The target is an HTH LytTR-type domain-containing protein from Runella, and the sequence used may be a single domain of it. Its binding site is made mostly of β-strands and the loops next to them, and it was approached with a 126-residue nanobody. All structures and binding effects reported here are computed, and none were measured.

Target sequence: MTAFSSNSASHTLTILRGTVHLPITDIVRLEGSGNYTHFVLADGRKILTSKSIGFYESLLPDTFVRVNKQHLLNHHYIRAFDRYYVEMTDGFLAQVSRRKRTMVKVAVLS

Starting nanobody: QVQLQESGGGLVQAGGSLRLSCAASGSTFIFPVMGWYRQAPGKEREFVAGILLLGYAAYADSVKGRFTISRDNAKNTVYLQMNSLKPEDTAVYYCAVRPAGGYSATLDGFGGDAYWGQGTQVTVSS

Predicted complex (target, then binder):
Amino acid sequence: MTAFSSNSASHTLTILRGTVHLPITDIVRLEGSGNYTHFVLADGRKILTSKSIGFYESLLPDTFVRVNKQHLLNHHYIRAFDRYYVEMTDGFLAQVSRRKRTMVKVAVLS
Amino acid sequence: QVQLQESGGGLVQAGGSLRLSCAASGSTFIFPVMGWYRQAPGKEREFVAGILLLGYAAYADSVKGRFTISRDNAKNTVYLQMNSLKPEDTAVYYCAVRPAGGYSATLDGFGGDAYWGQGTQVTVSS
């Protein structure tokens, strides 16, 4: 596992044992399934990794908002939201779990 | 039991307009995904337009710029405004809604878990 880039303006996440470097701005959301995570990118690609969504949540900046067990959303790609739902610019709707509702409102409005 | 009541179909001349409505009853939940499909004689049912709970809408290429989908969540109702109608738009139009499934929804995936209306005929004459 490689660390974040030291360049704050172009912060990147390195995945797949160092073979893929993702600018944070390219990541729309993460979708978790057990011990696996899909990275959904702005160009429409999906990249599967063998680490849990919680692992990446700890590495990514606070602009990524956890809305439920399966979804970590990049604030910059949120189109609309209310107390119960967040809608992404790529036509994806996520339900906000009861436990996350207050945290999501604060993170999105900050 | 979810029931879908479609209305607004009929016969119209080319270049005309129609507005379809579909009200969902038998459920107190607002459906996260609503949409319209159509089926012309001898053809497979095809996607026309879909809308997500918070307003994201998508359209088949053949109707972009002419059709507008909207929804009224208080009435649990989806609408399709059809302008500049062409004879090629002649079909039975079906309303579809998708129940909640897990923590997410997208406009694709109107499959076996969707509820479908009975259809309303739209006929566009030249």
């Amino acid at each position: 596992m490689t660390a974040f880039s030291s360049n704050s303006a172009s912060h990147t996440l390195t995945i797949l044992r160092g073979t893929v470097h993702l600018p944070i701005t390219d990541i729309v959301r993460l979708e978790g399934s057990g011990n696996y995570t899909h990275f959904v990118l702005a160009d429409g690609r999906k990249i599967l990794t063998s680490k849990s969504i919680g692992f990446y949540e700890s590495l990514l900046p606070d602009t990524f908002v956890r809305v439920n067990k399966q979804h970590l959303l990049n604030h910059h790609y949120i189109r609309a939201f209310d107390r119960y739902y967040v809608e992404m610019t790529d036509g994806f709707l996520a339900q906000v779990s009861r436990r996350k509702r207050t945290m999501v409102k604060v993170a999105v409005l900050s | 039991q979810v029931q879908l009541q479609e209305s607004g179909g009929g016969l119209v001349q080319a270049g005309g307009s129609l507005r379809l409505s579909c009200a969902a009853s038998g459920s107190t939940f607002i459906f996260p995904v609503m949409g319209w499909y159509r089926q012309a004689p001898g053809k497979e049912r095809e996607f026309v337009a879909g809308i997500l709970l918070l307003g994201y809408a998508a359209y088949a290429d053949s109707v972009k710029g002419r059709f507008t989908i909207s929804r009224d969540n208080a009435k649990n109702t989806v609408y399709l405004q059809m302008n500049s109608l062409k004879p090629e738009d002649t079909a039975v139009y079906y309303c579809a809604v998708r129940p909640a499934g897990g923590y997410s929804a997208t406009l694709d995936g109107f499959g076996g878990d969707a509820y479908w209306g009975q259809g309303t005929q739209v006929t566009v004459s030249s």

Residues are numbered sequentially along each chain, without an antibody numbering scheme. In the starting model, the nanobody's CDR2 lay against target residues Arg79 to Phe81, Tyr85, Glu87, Asp90, Gly91 and Leu93, while CDR3 reached Asn68, Gln70, Phe92, Leu93 and Gln95. Each step changed the nanobody and was compared with the template, the best design up to that point.

## Step 1: positions 104 and 105

Ser104Gly + Ala105Val, both in CDR3, greatly improved predicted binding. Ser104 had rested on target Phe92, whereas glycine only grazed the surface. Val105 kept alanine's packing and backbone hydrogen bond with target Leu93. Elsewhere, binder Leu52 reached target Phe92, and binder Tyr103 gained a backbone hydrogen bond to target Asn68 and packing on Lys69. Glycine's flexibility and valine's preference for an extended backbone may have helped the loop settle. The pair entered the template.

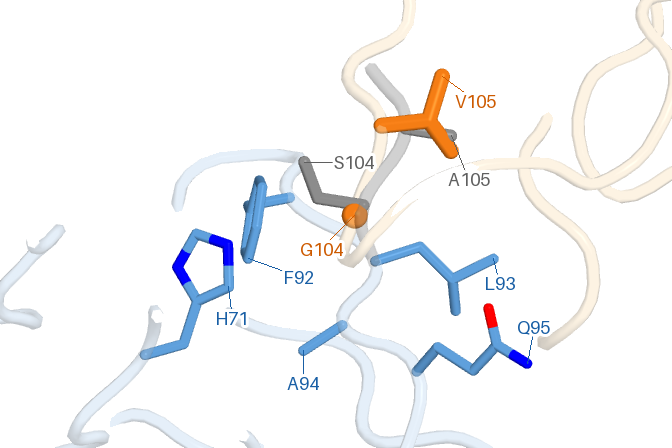
Ser104Gly + Ala105Val near target Phe92, Leu93 and Gln95, with old side chains in gray, new ones in orange and target residues in blue. Only one of the repeated predictions is pictured each time, with dashes for its possible hydrogen bonds; some don't hold up in repeat predictions, and the text doesn't count them.

## Step 2: positions 103 and 105

With Tyr103Ile + Val105Ser, predicted affinity fell sharply, and the complex could not be modelled reliably. Tyr103 had lain across target Asn68, Lys69 and Gln70, and Val105 against Leu93. Serine may be a poor partner for that nonpolar side chain, but the branched isoleucine could also have been responsible. Neither change was kept.

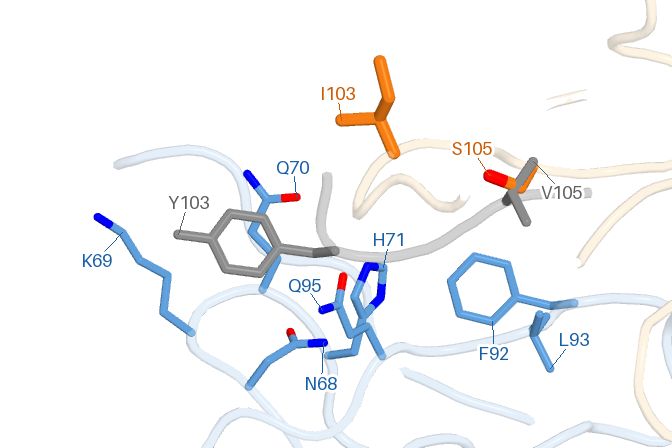
Tyr103Ile + Val105Ser laid onto the template's pose, near target Asn68, Gln70 and Leu93.

## Step 3: positions 52 and 103

Leu52Thr + Tyr103Leu lowered computed binding by a wide margin and was dropped. Leu103 reproduced the tyrosine's contacts. In CDR2, Thr52 hydrogen-bonded to target Glu87 but no longer reached Gly91 or Phe92, and binder Leu54 and Gly55 lost their backbone bonds to Glu87. This suggests that the short polar side chain upset the way CDR2 held the glutamate, although it was not tested alone.

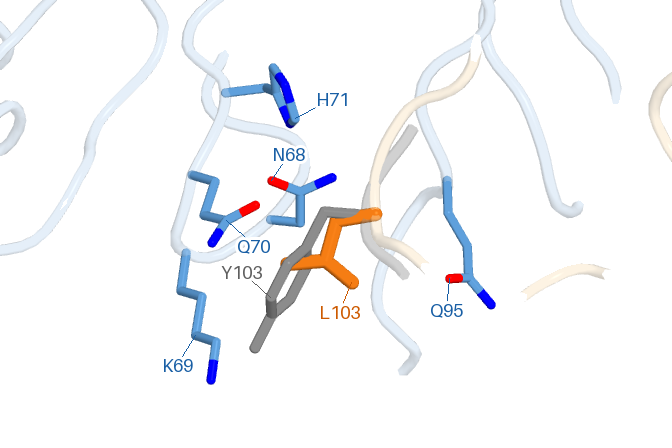
Tyr103Leu beside target Asn68, Lys69, Gln70 and Gln95.

## Step 4: positions 52 and 106

Leu52Val + Thr106Ser is expected to reduce affinity severely, and it gave no dependable model of the complex. Both original residues had touched target Phe92, and both replacements were shorter by one carbon. Thinner nonpolar cover for that ring was a possible cause. The template stayed as it was.

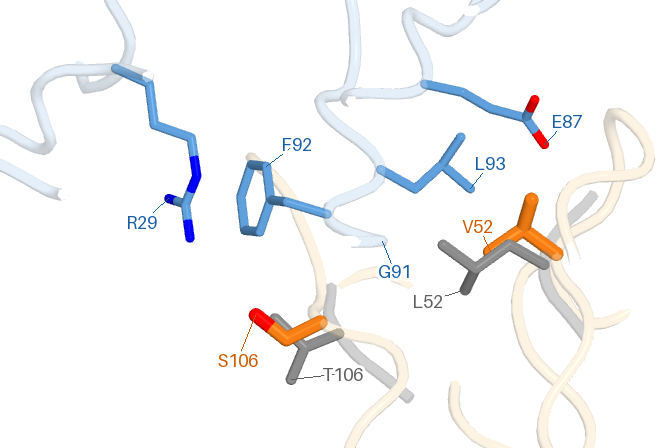
Leu52Val + Thr106Ser near target Glu87, Gly91 and Phe92.

## Step 5: positions 52 and 54

After Leu52Phe + Leu54Asp, computed binding went down steeply and the nanobody's placement became uncertain. Leu54 had covered target Ala80, Phe81, Tyr85 and Glu87. Aspartate would bring a negative charge to this largely nonpolar patch, next to a glutamate, while the larger Phe52 may have crowded target Gly91. Both were discarded.

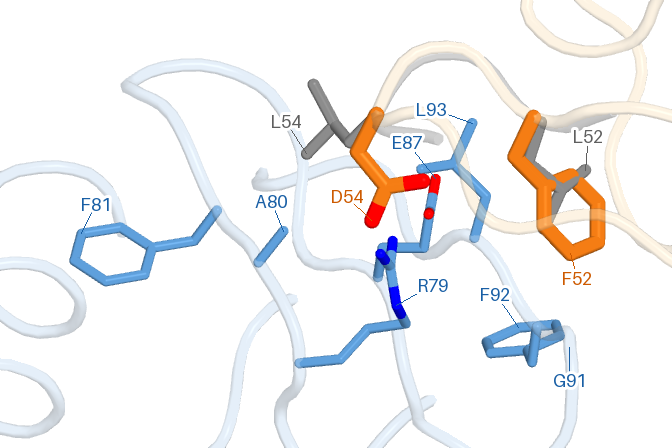
Leu52Phe + Leu54Asp superposed on the template's pose, near target Phe81, Glu87 and Phe92.

## Step 6: positions 103 and 104

Tyr103Gly + Gly104Ser caused a large decrease in predicted affinity, with no trustworthy bound arrangement. It removed the ring lying along target Asn68 to Gln70 and restored the starting serine near Phe92. Either change could have altered the path of CDR3, and neither was retained.

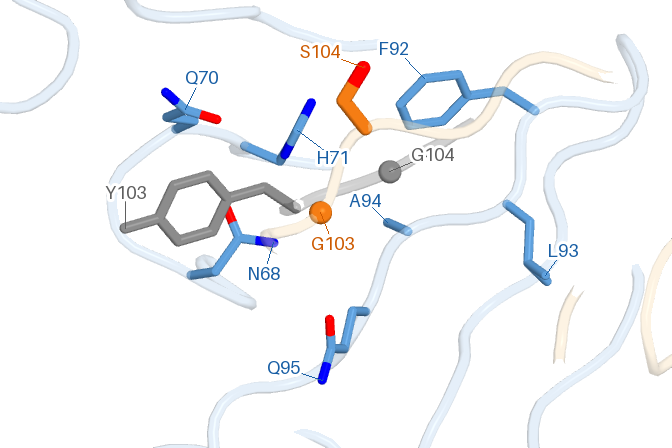
Tyr103Gly + Gly104Ser near target Asn68, Gln70 and Phe92.

## Step 7: positions 55, 104 and 106

For Gly55Ser + Gly104Pro + Thr106Val, predicted binding was greatly reduced, and no convincing complex emerged. Gly55 had bonded through its backbone to target Glu87, and Thr106 had touched Phe92. Replacing two glycines, one with rigid proline, may have ruled out the backbone shapes needed in both loops. The set was rejected.

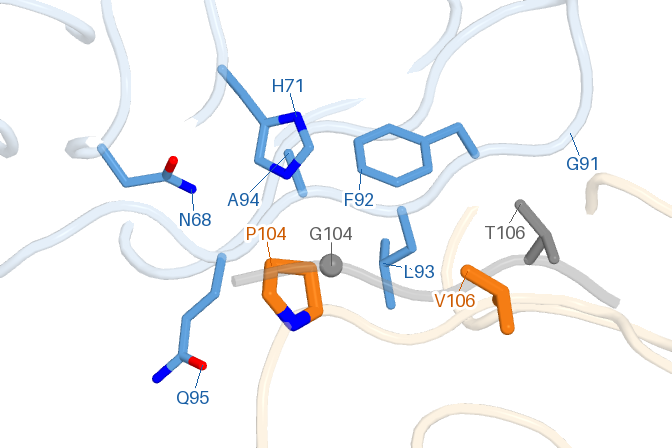
Gly104Pro + Thr106Val laid onto the template's pose, near target Phe92, Leu93 and Gln95.

## Step 8: positions 52 and 56

Leu52His + Tyr56Arg sent computed binding far down and left the docking unresolved. Tyr56 had spread over target Arg79, Glu87 and the Thr89 to Gly91 stretch. Arginine might pair with the acidic residues there, but it would also approach target Arg79 and could not replace the broad ring. Histidine, meanwhile, made position 52 more polar. The template was kept.

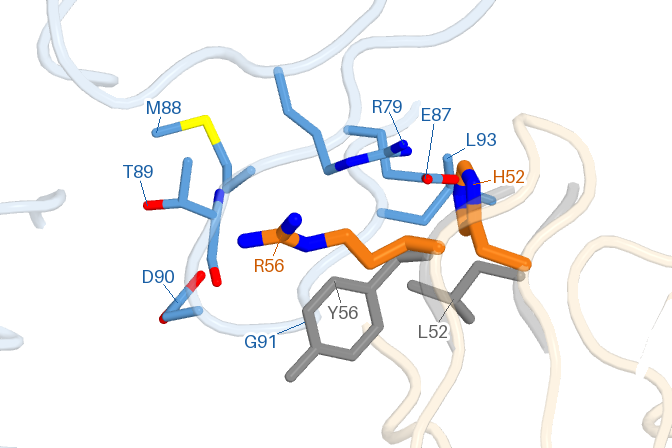
Leu52His + Tyr56Arg placed on the template's pose, near target Arg79, Glu87 and Asp90.

## Step 9: positions 52, 103 and 104

Leu52Phe + Tyr103Gly + Gly104Ser reduced predicted affinity heavily, again without a reliable complex. The CDR3 pair had fared similarly in step 6, so the result showed only that a larger side chain facing target Gly91 and Phe92 did not rescue it. Nothing was carried forward.

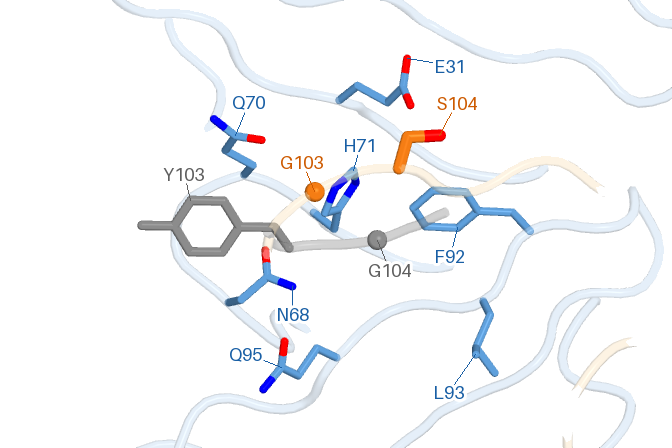
Tyr103Gly + Gly104Ser superposed on the template's pose, near target Asn68, Gln70 and Phe92.

## Step 10: positions 57, 106 and 113

With Ala57Thr + Thr106Ser + Asp113Ser, predicted affinity rose. Position 57 in CDR2 and position 113 in CDR3 had no stable contact with the target before or after. Ser106 merely brushed target Gly91 and Phe92, where threonine had packed on Phe92, so the contacts did not explain the gain. All three changes joined the template. That Ser106 was accommodated here made Leu52Val the likelier cause of the loss in step 4.

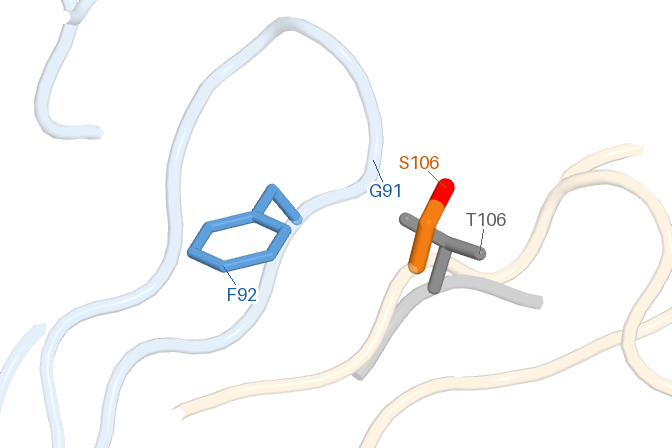
Thr106Ser beside target Gly91 and Phe92.

## Step 11: positions 30 and 103

Ile30Val + Tyr103Gly left predicted binding essentially unchanged and was not adopted. Position 30 in CDR1 skimmed target Tyr85 with either residue. Gly103 lost the ring's packing but kept the backbone hydrogen bonds to target Asn68 and Gln95, and binder Gly102 gained one to target His71. The backbone therefore seemed to matter more than the ring at 103. This also cast suspicion on Gly104Ser in steps 6 and 9, though the template had since changed.

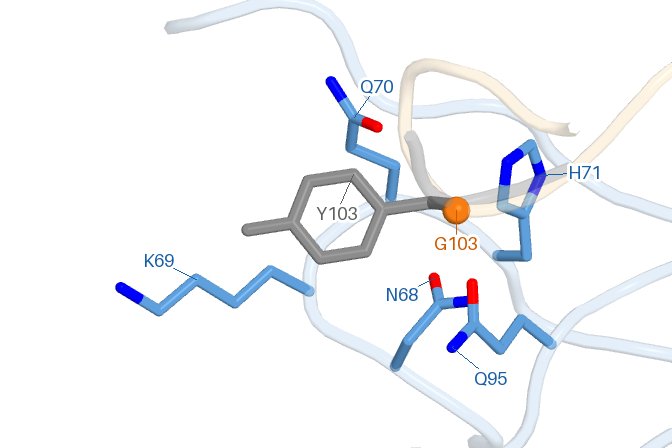
Tyr103Gly beside target Asn68, His71 and Gln95.

## Step 12: positions 54 and 55

Leu54Phe + Gly55Ser decreased predicted affinity and was set aside. Phe54 preserved leucine's contacts and added target Asp82, but Ser55 lost the backbone bond to target Glu87. Binder Leu52 also left target Phe92, and binder Leu107 lost a backbone bond to target Gly91. The CDR2 turn may need glycine at 55, or the bulkier ring may have displaced the loop.

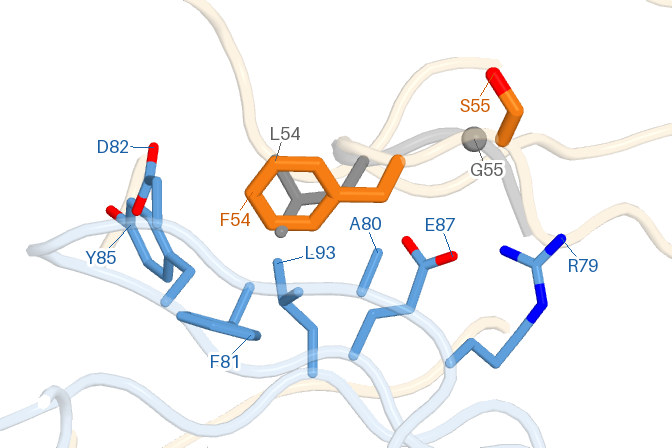
Leu54Phe + Gly55Ser near target Arg79, Phe81, Tyr85 and Glu87.

## Step 13: positions 56, 105 and 107

Tyr56Lys + Val105Trp + Leu107Ser is expected to reduce affinity drastically, and no binding mode could be assigned with confidence. Lysine replaced the ring over target Arg79 and Glu87. The other changes fell on residues whose backbones bonded to target Leu93 and Gly91, a pairing that bulky tryptophan could have obstructed. The effects could not be separated, and none was kept.

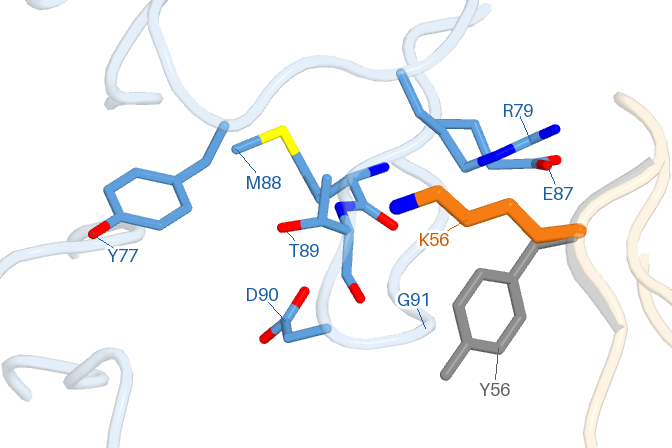
Tyr56Lys laid onto the template's pose, near target Arg79, Glu87 and Asp90.

## Step 14: positions 32 and 101

Computed binding went up with Pro32Ala + Gly101Asp. In CDR1, alanine made only slight contact with target Leu93, where proline had packed, and CDR3 position 101 still had no lasting target contact. However, binder Ile30 now packed on target Tyr85 and binder Gly102 formed a backbone bond to target Gln95, while binder Leu54 lost contact with Leu93. The benefit was probably indirect, through loop shape. This variant became the template.

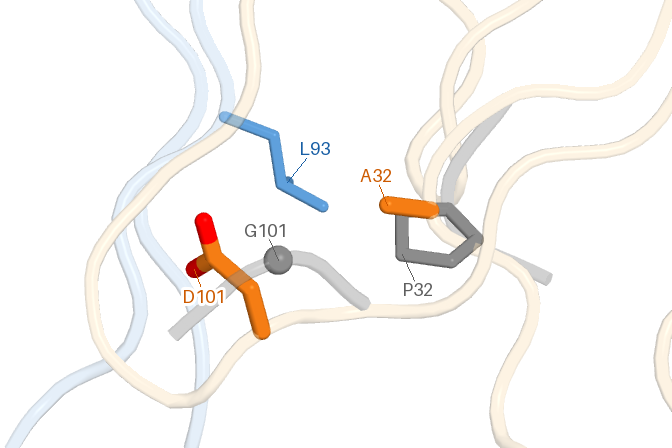
Pro32Ala + Gly101Asp, shown with target Leu93.

## Step 15: positions 53 and 103

Leu53Tyr + Tyr103Phe reduced predicted binding. Tyr53 packed on target Tyr85 and Leu93 as leucine had. Phe103 kept the packing and backbone bonds but lacked the hydrogen bond that Tyr103 made to target Lys69 in this template. The missing hydroxyl may have contributed, but since glycine had been tolerated at 103, the added bulk at 53 was also a plausible cause. Neither was adopted.

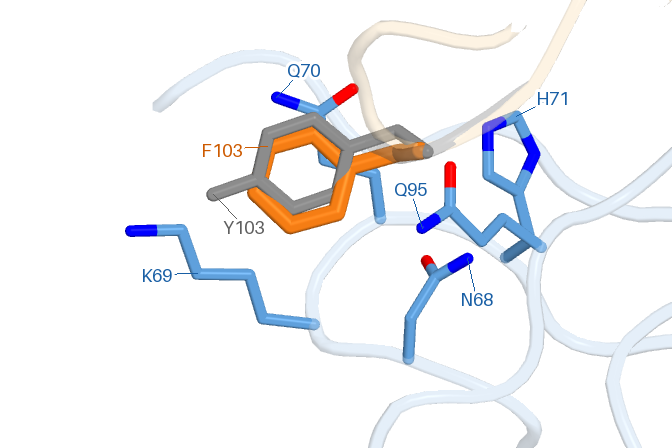
Tyr103Phe beside target Asn68, Lys69 and Gln70.

## Step 16: positions 54, 56 and 103

Following Leu54Phe + Tyr56Glu + Tyr103Phe, predicted affinity fell steeply and the modelled interface was unreliable. Each phenylalanine had appeared earlier in a variant with a milder loss, which pointed toward Glu56 without proving it responsible. Glutamate would remove the ring and add negative charge beside target Glu87 and Asp90. The template remained in place.

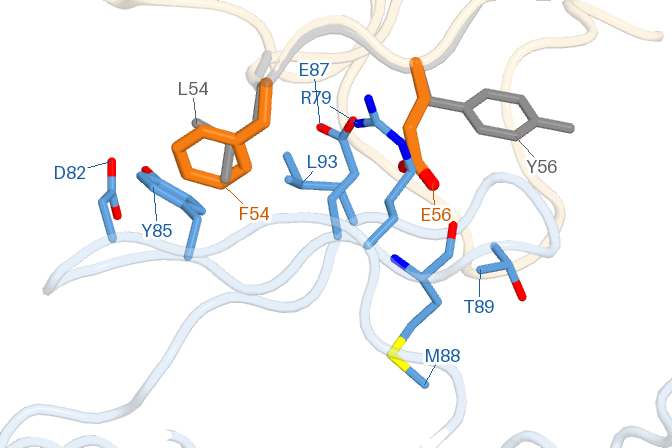
Leu54Phe + Tyr56Glu placed on the template's pose, near target Arg79, Tyr85 and Glu87.

## Step 17: positions 55 and 56

Gly55Lys + Tyr56Ile produced a large drop in computed binding and was discarded. Despite its opposite charge, Lys55 hardly met target Glu87, and the backbone bond there disappeared. Ile56 held on to target Arg79 and Glu87 but fell short of Asp90 and Gly91. Binder Leu53 gained a backbone bond to Glu87, while Leu54 lost its bond to Arg79, consistent with a shifted and less well fitting CDR2.

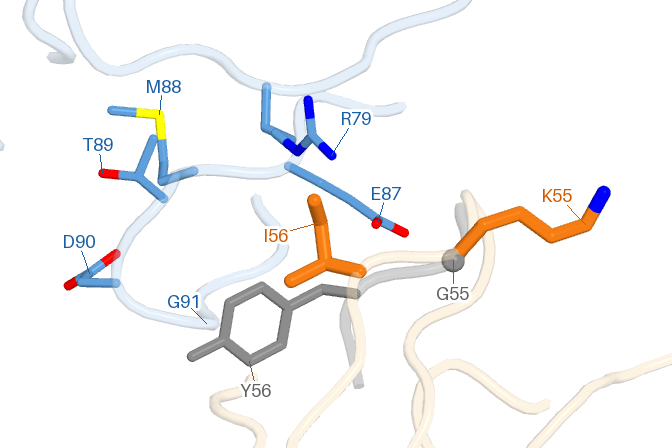
Gly55Lys + Tyr56Ile near target Arg79, Glu87, Asp90 and Gly91.

## Step 18: positions 100 and 107

With Ala100Val + Leu107Asn, predicted binding was much reduced, and the nanobody found no well-defined position. Ala100 had sat just within reach of target Tyr85 and Gln95, and Leu107 had bonded to target Gly91 through its backbone. These contacts offered no clear explanation, although either side chain could have helped shape CDR3. Both changes were rejected.

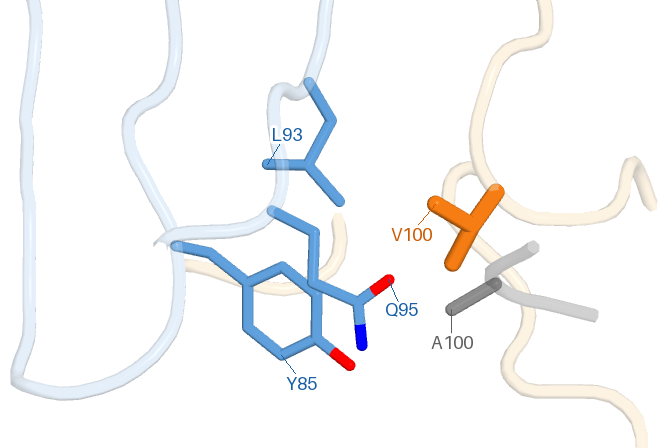
Ala100Val near target Tyr85, Leu93 and Gln95.

## The resulting design

The best design was the template from step 14, carrying Pro32Ala + Ala57Thr + Gly101Asp + Ser104Gly + Ala105Val + Thr106Ser + Asp113Ser. Its predicted affinity was far above that of the starting nanobody, and its interface was modelled with confidence.

Final nanobody: QVQLQESGGGLVQAGGSLRLSCAASGSTFIFAVMGWYRQAPGKEREFVAGILLLGYTAYADSVKGRFTISRDNAKNTVYLQMNSLKPEDTAVYYCAVRPADGYGVSLDGFGGSAYWGQGTQVTVSS

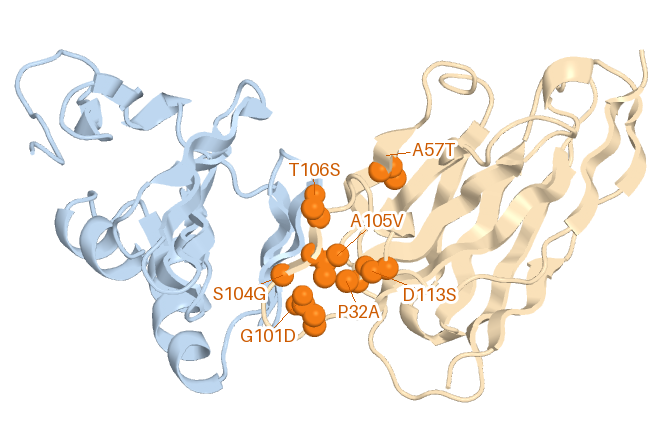
The whole final complex, with the target in pale blue, the nanobody in pale orange and side chains that differ from the start as orange spheres.

## What the target asks of a binder

The predictions favor a CDR2 that presents backbone hydrogen bonds to target Arg79 and Glu87 and surrounds them with nonpolar packing. That means binder Leu52 over target Gly91 and Phe92, Leu53 over Tyr85 and Leu93, Leu54 over Ala80 and Phe81, glycine at 55, and a tyrosine at 56 broad enough to span Arg79 to Gly91. In CDR1, Ile30 adds packing on target Tyr85.

In CDR3, they favor backbone bonds from binder positions 102, 103, 105 and 107 to the target's Gln95, Leu93 and Gly91, with another from 103 to Asn68. Glycine at 104, valine at 105, serine at 106 and leucine at 107 suited this arrangement. Tyr103 adds a hydrogen bond to target Lys69, though its ring appeared dispensable in one setting.

The predictions argue against resizing or polarizing position 52, placing charge at 54 or 56, replacing Gly55 or Gly104, and putting polar or very bulky residues at 105. Because every change was tested alongside others, these preferences for individual positions remain inferences.